Interviewer: What surface does this nanobody cover?

Designer: A largely hydrophobic patch where a helix lies beside a sheet, edged by charged residues and a short loop. The target is the RCK N-terminal domain of YugO, a putative potassium channel protein from Bacillus subtilis. All structures and binding changes here come from computer prediction, with nothing measured in a lab.

Interviewer: The target sequence is: RDHIILIGWNEKTNRLLKDLQLAAPSKTVVLIDESLTEGPLIENVHFIRGHAADDGTLKRANITEAESVMITADQYKSETDADMLSVLTLLSVKGLNPLAYCIVEILTDRFVTNAERAGANQIIG

The starting nanobody, numbered sequentially along its chain, is: QLQLVESGGGLVQAGGSMRLSCAASRNLFFYYRGWHRQAPGKQRELVAKIFFGSITYADSVKGRFTISRDNTKNTVYLQMNSLKVEDTAVYYCAAYSVLVDEWYWGQGTQVTVSS

Backbone model:
């Protein structure tokens, strides 16, 4: 409870996870990735394989009790497609937990306003 | 655009205290926040940084300086006690996130410690 959800396994989330382990080792982290077959073997880090915009995947990650959600851009998609997916995922997250603090990576200026309207608390990119 | 604004610098006598503030223009969740300084003719050096429950100080300031954070004001503070002439420098607030892999810096505030 009061855990962090990281969406997307990539160099950025890997580095953030390492920093969190040093700075807040007791903090529970749930990592969601669609393509990764096994998560990192790290104490207090739980892996869920699934599509992050799917309510079932988010419920498995206990989205209703999450403190924050970090949505990273899908590195295997074009910038436009990655941003569209990120906004869709944000809508799903906010639909299930409007109070969660949501950080979303947006790669193109075009989708910044969409992410803001969908409820992003912080946009990076 | 992220902006960092330092305040609180100035002139102080050795042995005195001073508090620096660094206000960010927005919430910086998942950012390291901190302070660096640069004395004339020297390279910029880390003074203190904070990330969640992790705080790091340069050896030269341990026990004298305290970093803290007020997330409701997006502000990081540096309390400087027992100031020495050697602490004279321009102090820069800094933010860094692995998510964007970029450093952000304030404009700097002069701290001058007179004997």
């Amino acid at each position: 409870r009061d855990h962090i959800i990281l969406i997307g396994w990539n160099e950025k989330t890997n580095r953030l996870l390492k920093d969190l382990q040093l700075a807040a080792p007791s903090k529970t982290v749930v990592l969601i990735d669609e393509s990764l077959t096994e998560g990192p073997l790290i104490e207090n880090v739980h892996f869920i394989r699934g599509h992050a915009a799917d309510d079932g995947t988010l419920k498995r990650a206990n989205i209703t009790e999450a403190e924050s959600v970090m949505i990273t851009a899908d590195q295997y998609k074009s910038e436009t497609d990655a941003d569209m997916l990120s906004v869709l995922t944000l809508l799903s997250v906010k639909g299930l937990n409007p109070l969660a603090y949501c950080i979303v990576e947006i790669l193109t200026d075009r989708f910044v306003t969409n992410a803001e309207r969908a409820g992003a608390n912080q946009i990076i990119g | 655009q992220l902006q960092l604004v330092e305040s609180g610098g100035g002139l102080v006598q050795a042995g005195g205290s001073m508090r620096l503030s660094c206000a960010a223009s927005r919430n910086l969740f998942f950012y390291y926040r901190g302070w660096h300084r640069q004395a004339p003719g020297k390279q910029r050096e880390l003074v203190a940084k904070i990330f969640f429950g992790s705080i790091t100080y340069a050896d030269s300031v341990k026990g004298r300086f305290t970093i803290s954070r007020d997330n409701t004001k997006n502000t990081v503070y540096l309390q400087m006690n027992s100031l020495k002439v050697e602490d004279t420098a321009v102090y820069y607030c800094a933010a860094y996130s692995v998510l964007v892999d970029e450093w952000y810096w304030g404009q700097g505030t002069q701290v001058t410690v007179s004997s």

How do they fit together?

Designer: The binder's CDR1 lies mainly over the sheet, CDR2 covers the end of the helix, and CDR3 spans helix and sheet. Each variant is compared with the parent, meaning the best design so far.

Interviewer: In CDR1, Asn27 rests against target Tyr101. What does Asn27→Arg do?

Designer: It is predicted to be neutral, so the parent stays. Arginine keeps that contact and adds a salt bridge to target Glu67, but binder Phe29 and Leu99 lose some packing. The gains and losses may cancel.

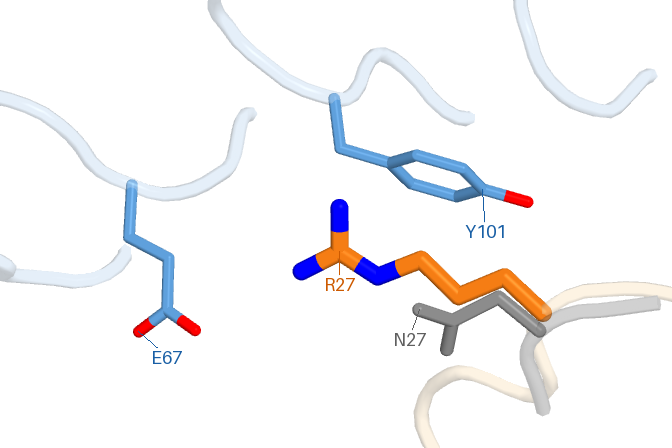
Asn27→Arg beside target Glu67 and Tyr101, with the old binder overlaid on the new pose, the old side chain gray, the new one orange and target residues blue. Dashes in these pictures mark polar contacts in a single prediction; only those that persist from model to model count as bonds in the text.

Interviewer: Binder Phe29 lies on target Ser68, Tyr101 and Ile103. How about Phe29→His?

Designer: Predicted binding hardly changes, and phenylalanine stays. Histidine touches the same residues and makes a backbone hydrogen bond to target Gln122. This spot seems to tolerate a more polar ring.

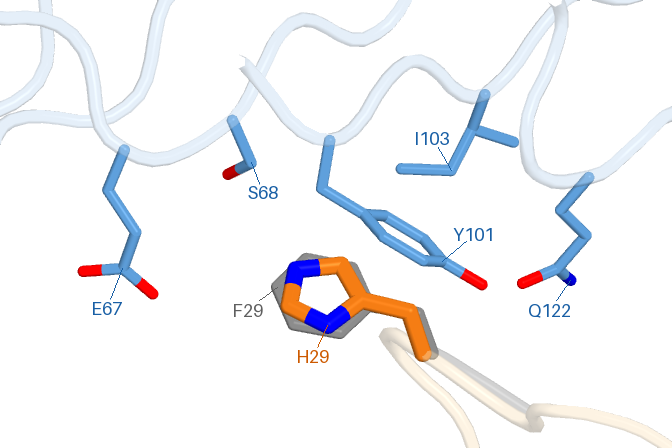
Phe29→His with target Ser68, Tyr101, Ile103 and Gln122.

Interviewer: In CDR2, Phe52 contacts target Leu20, and Gly53 grazes target Ala23. What happens with Phe52→Val plus Gly53→Leu?

Designer: That variant is expected to be a far weaker binder and is dropped. It has no reliable modelled placement, so there are no contacts to read. Valine may cover too little surface, or leucine may strain a turn suited to glycine.

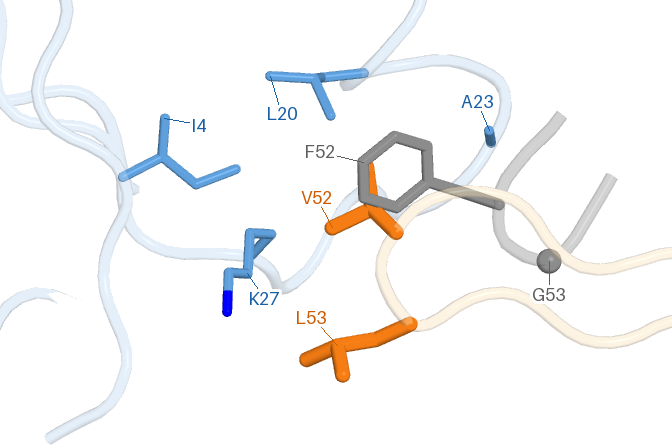
Phe52→Val and Gly53→Leu with target Ile4, Leu20, Ala23 and Lys27.

Interviewer: And Phe52→Val with Asp101→Leu, replacing the ring on target Leu20 and a CDR3 salt bridge to target Arg15?

Designer: This pair is predicted to be strongly deleterious, and the parent stands. Again the binder's position is uncertain. The shared valine is a natural suspect, but it never appears alone.

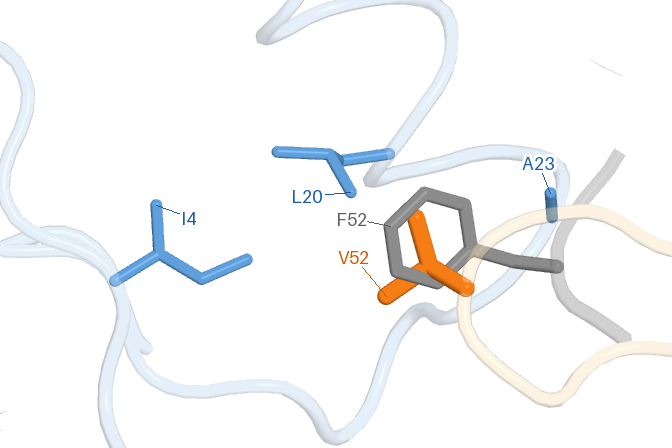
Phe52→Val with target Ile4, Leu20 and Ala23.

Interviewer: Binder Tyr31 only brushes target Gln122. What about Tyr31→Gln?

Designer: A weaker binder is expected, so tyrosine stays. Glutamine hydrogen-bonds to target Gln122 and touches target Tyr101, but the nanobody sits differently. Perhaps the tyrosine helps shape CDR1 despite making little contact.

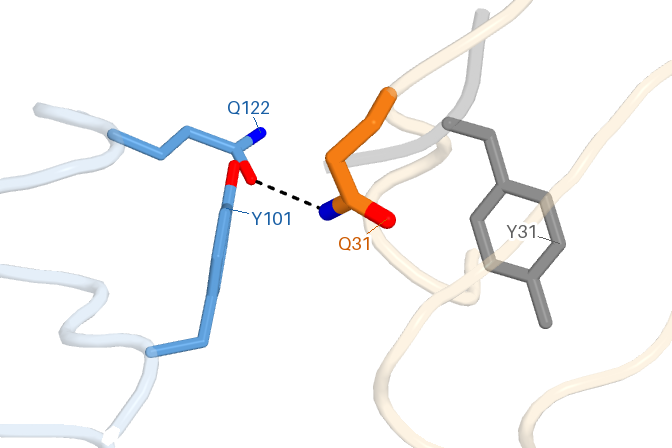
Tyr31→Gln with target Tyr101 and Gln122, the old binder overlaid on the new pose.

Interviewer: Binder Arg26 skims target Gln122, and binder Ser54 sits against target Ala23. How does Arg26→Val with Ser54→Trp fare?

Designer: The prediction is neutral, and neither is kept. Valine makes no lasting contact, tryptophan reaches target Leu22 as well as Ala23, and binder Asn27 leaves target Tyr101. Extra bulk at the rim may offer little, or the mutations may offset each other.

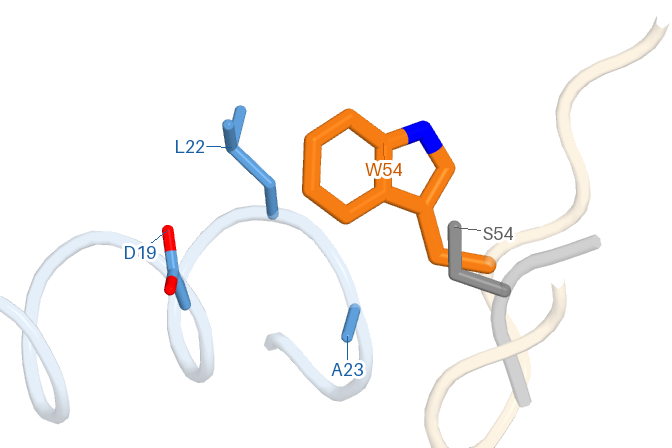
Ser54→Trp with target Asp19, Leu22 and Ala23.

Interviewer: Take Asn27→Arg with Phe52→Tyr, where the old residues touch target Tyr101 and Leu20 respectively.

Designer: Together they are predicted to be beneficial, and this variant becomes the parent. Arg27 stays on target Tyr101. Tyr52 spreads across target Ile4, Leu20, Ala24 and Lys27 and hydrogen-bonds to Glu67. In CDR3, Val98 and Leu99 gain backbone hydrogen bonds to target Arg15. Since the arginine alone is neutral, tyrosine probably makes the difference: a ring tipped with a hydroxyl suits the border between hydrophobic and polar surface.

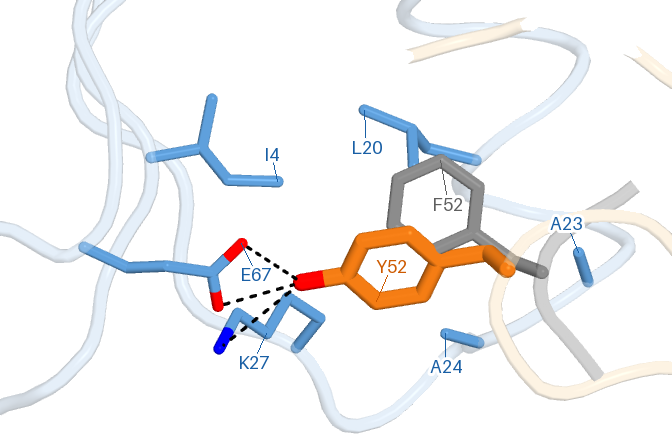
Phe52→Tyr with target Ile4, Leu20, Ala24, Lys27 and Glu67.

Interviewer: What does Arg26→His do to that glancing contact with target Gln122?

Designer: It comes out neutral in the prediction and is not carried forward. Histidine has no steady partner on the target, which suggests this position contributes little.

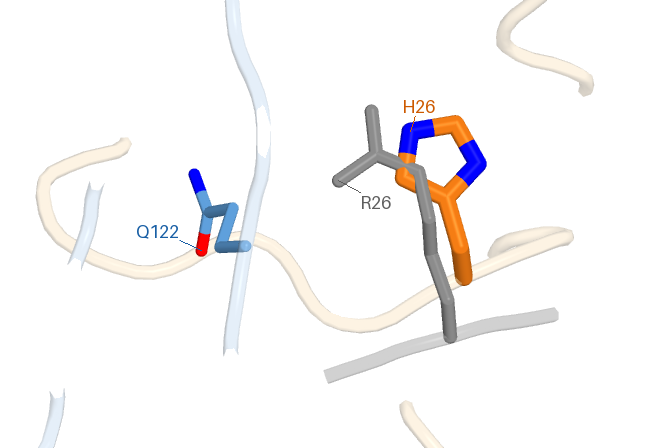
Arg26→His with target Gln122.

Interviewer: Binder Phe51 lies along the target helix, on Asp19, Leu20 and Ala23. What about Phe51→Ser?

Designer: The result is expected to be a much weaker binder, so phenylalanine stays. No dependable arrangement of the complex emerges. A small polar serine presumably cannot replace the ring's broad cover of the helix.

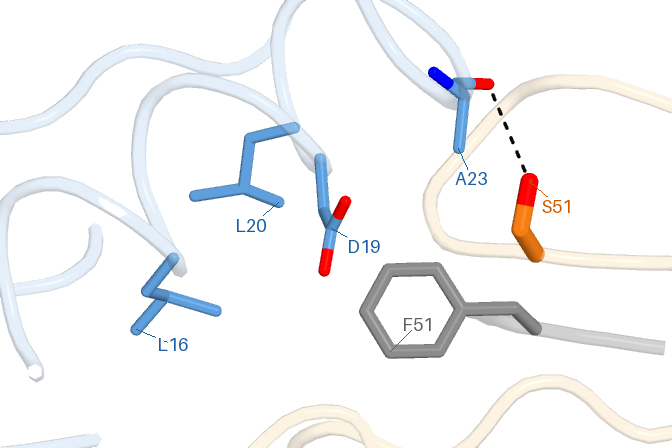
Phe51→Ser with target Leu16, Asp19, Leu20 and Ala23.

Interviewer: The parent's Arg27 leans on target Tyr101. How does Arg27→Leu compare?

Designer: Predicted binding is about level, and arginine remains. Leucine leans on the same ring. Asparagine, arginine and leucine all make that contact, so charge seems unnecessary here.

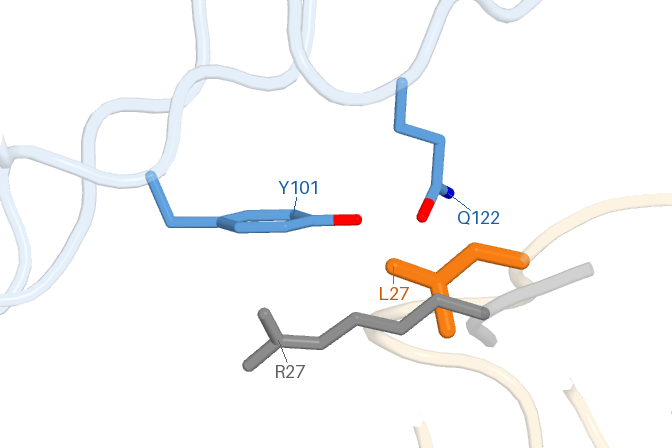
Arg27→Leu with target Tyr101 and Gln122.

Interviewer: Binder Phe30 sits between helix and sheet, touching target Ile4, Leu16 and Ile103. What follows from Phe30→Leu?

Designer: The mutation is predicted to be neutral and is set aside. Leucine holds target Leu16 and Ile103 but loses Ile4, while CDR3 rearranges its bonds to target Arg15. A somewhat smaller hydrophobic side chain appears adequate.

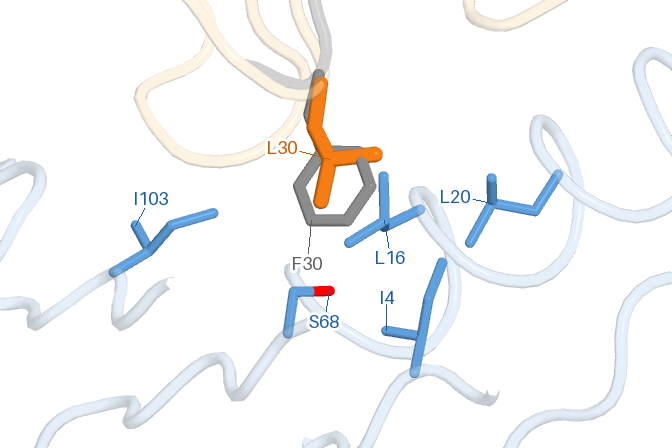
Phe30→Leu with target Ile4, Leu16 and Ile103.

Interviewer: In this parent, Phe29 touches target Ser68, Tyr101 and Ile103 and has a backbone hydrogen bond to Gln122. What about Phe29→Ile?

Designer: It is predicted to be slightly beneficial and joins the parent. Isoleucine keeps only target Tyr101 and Ile103, while binder Leu99 now reaches Ile103 too. A compact side chain might let the loops settle together, though the contacts do not clearly explain the small gain.

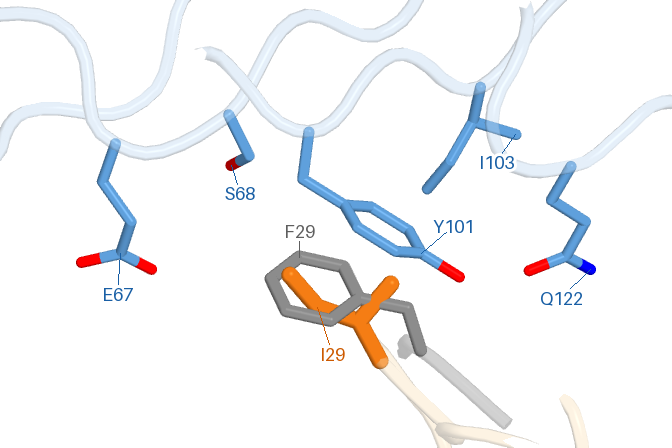
Phe29→Ile with target Ser68, Tyr101, Ile103 and Gln122.

Interviewer: Consider Phe30→Ile with Tyr32→Lys. The phenylalanine covers target Ile4, Leu16 and Ile103, and the tyrosine both rests against and hydrogen-bonds to target Asp19.

Designer: The prediction is strongly deleterious, so neither is kept. Isoleucine loses target Ile4, lysine forms a salt bridge with Asp19, and binder Ile29 and Val98 lose hydrophobic contacts. The charge pair may not repay the loss of the tyrosine ring, or isoleucine's branching may fit worse than leucine's. This variant cannot separate the two.

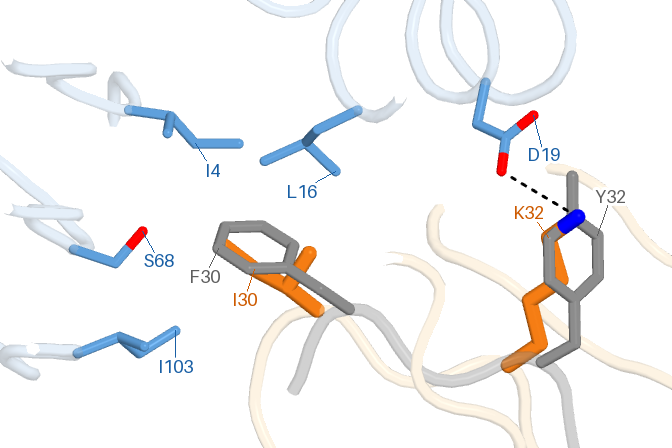
Phe30→Ile and Tyr32→Lys with target Ile4, Leu16, Asp19 and Ile103.

Interviewer: Binder Gly53 has no persistent target contact in this parent. What does Gly53→Glu do?

Designer: The variant is expected to be a stronger binder and becomes the parent. Glu53 hydrogen-bonds to target Ser26, and its backbone pairs with that of target Ala23. Binder Tyr52 shifts onto Ala23, giving up target Ile4, Lys27 and its bond to Glu67, while binder Arg27 gains a backbone hydrogen bond to target Tyr101. Anchoring CDR2 to the helix end and adjoining loop probably outweighs those losses.

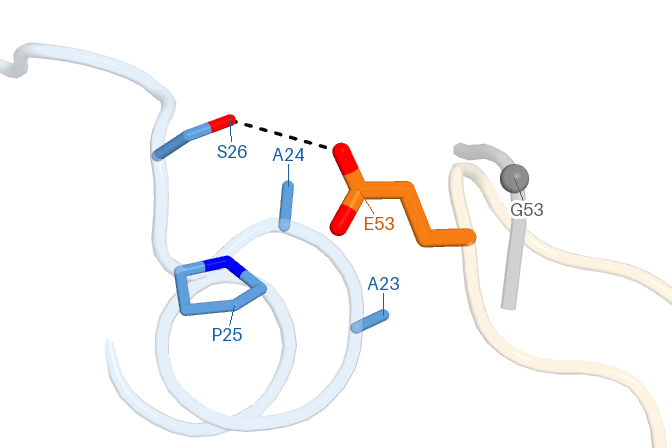
Gly53→Glu with target Ala23, Ala24, Pro25 and Ser26.

Interviewer: Which design ranks best overall?

Designer: The one carrying Asn27→Arg, Phe29→Ile, Phe52→Tyr and Gly53→Glu. It is expected to be a far stronger binder than the start, although confidence in its modelled interface is moderate. Its sequence is: QLQLVESGGGLVQAGGSMRLSCAASRRLIFYYRGWHRQAPGKQRELVAKIFYESITYADSVKGRFTISRDNTKNTVYLQMNSLKVEDTAVYYCAAYSVLVDEWYWGQGTQVTVSS

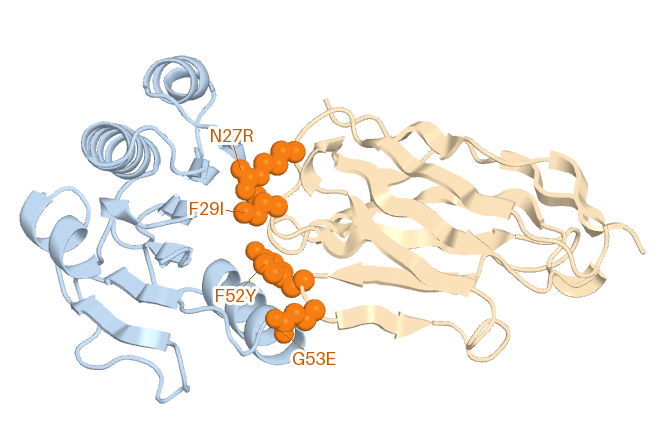
The whole final complex, with the target pale blue, the binder pale orange and side chains that differ from the start as orange spheres.

Interviewer: So what does this target want from a binder?

Designer: The predictions favor a hydrophobic center with hydrogen bonds around it. In CDR1, Ile29 is slightly preferred to phenylalanine over target Tyr101 and Ile103, and position 30 accepts phenylalanine or leucine. Binder Tyr31 and Tyr32 bond to target Gln122 and Asp19 respectively. In CDR3, Val98, Leu99 and Val100 together cover target Leu16, Met70, Ile103 and Ile124 and make backbone bonds to Arg15, though no variant tests them. In CDR2, the predictions favor Phe51 and Tyr52 on the helix around target Leu20, followed by Glu53 reaching target Ser26.

Binder positions 26, 27 and 54 appear tolerant. The predictions argue against serine at 51, glutamine at 31, and the paired mutations that remove the ring at 52 or those at 30 and 32. They also caution against counting on a new salt bridge, especially when hydrophobic packing is lost alongside it.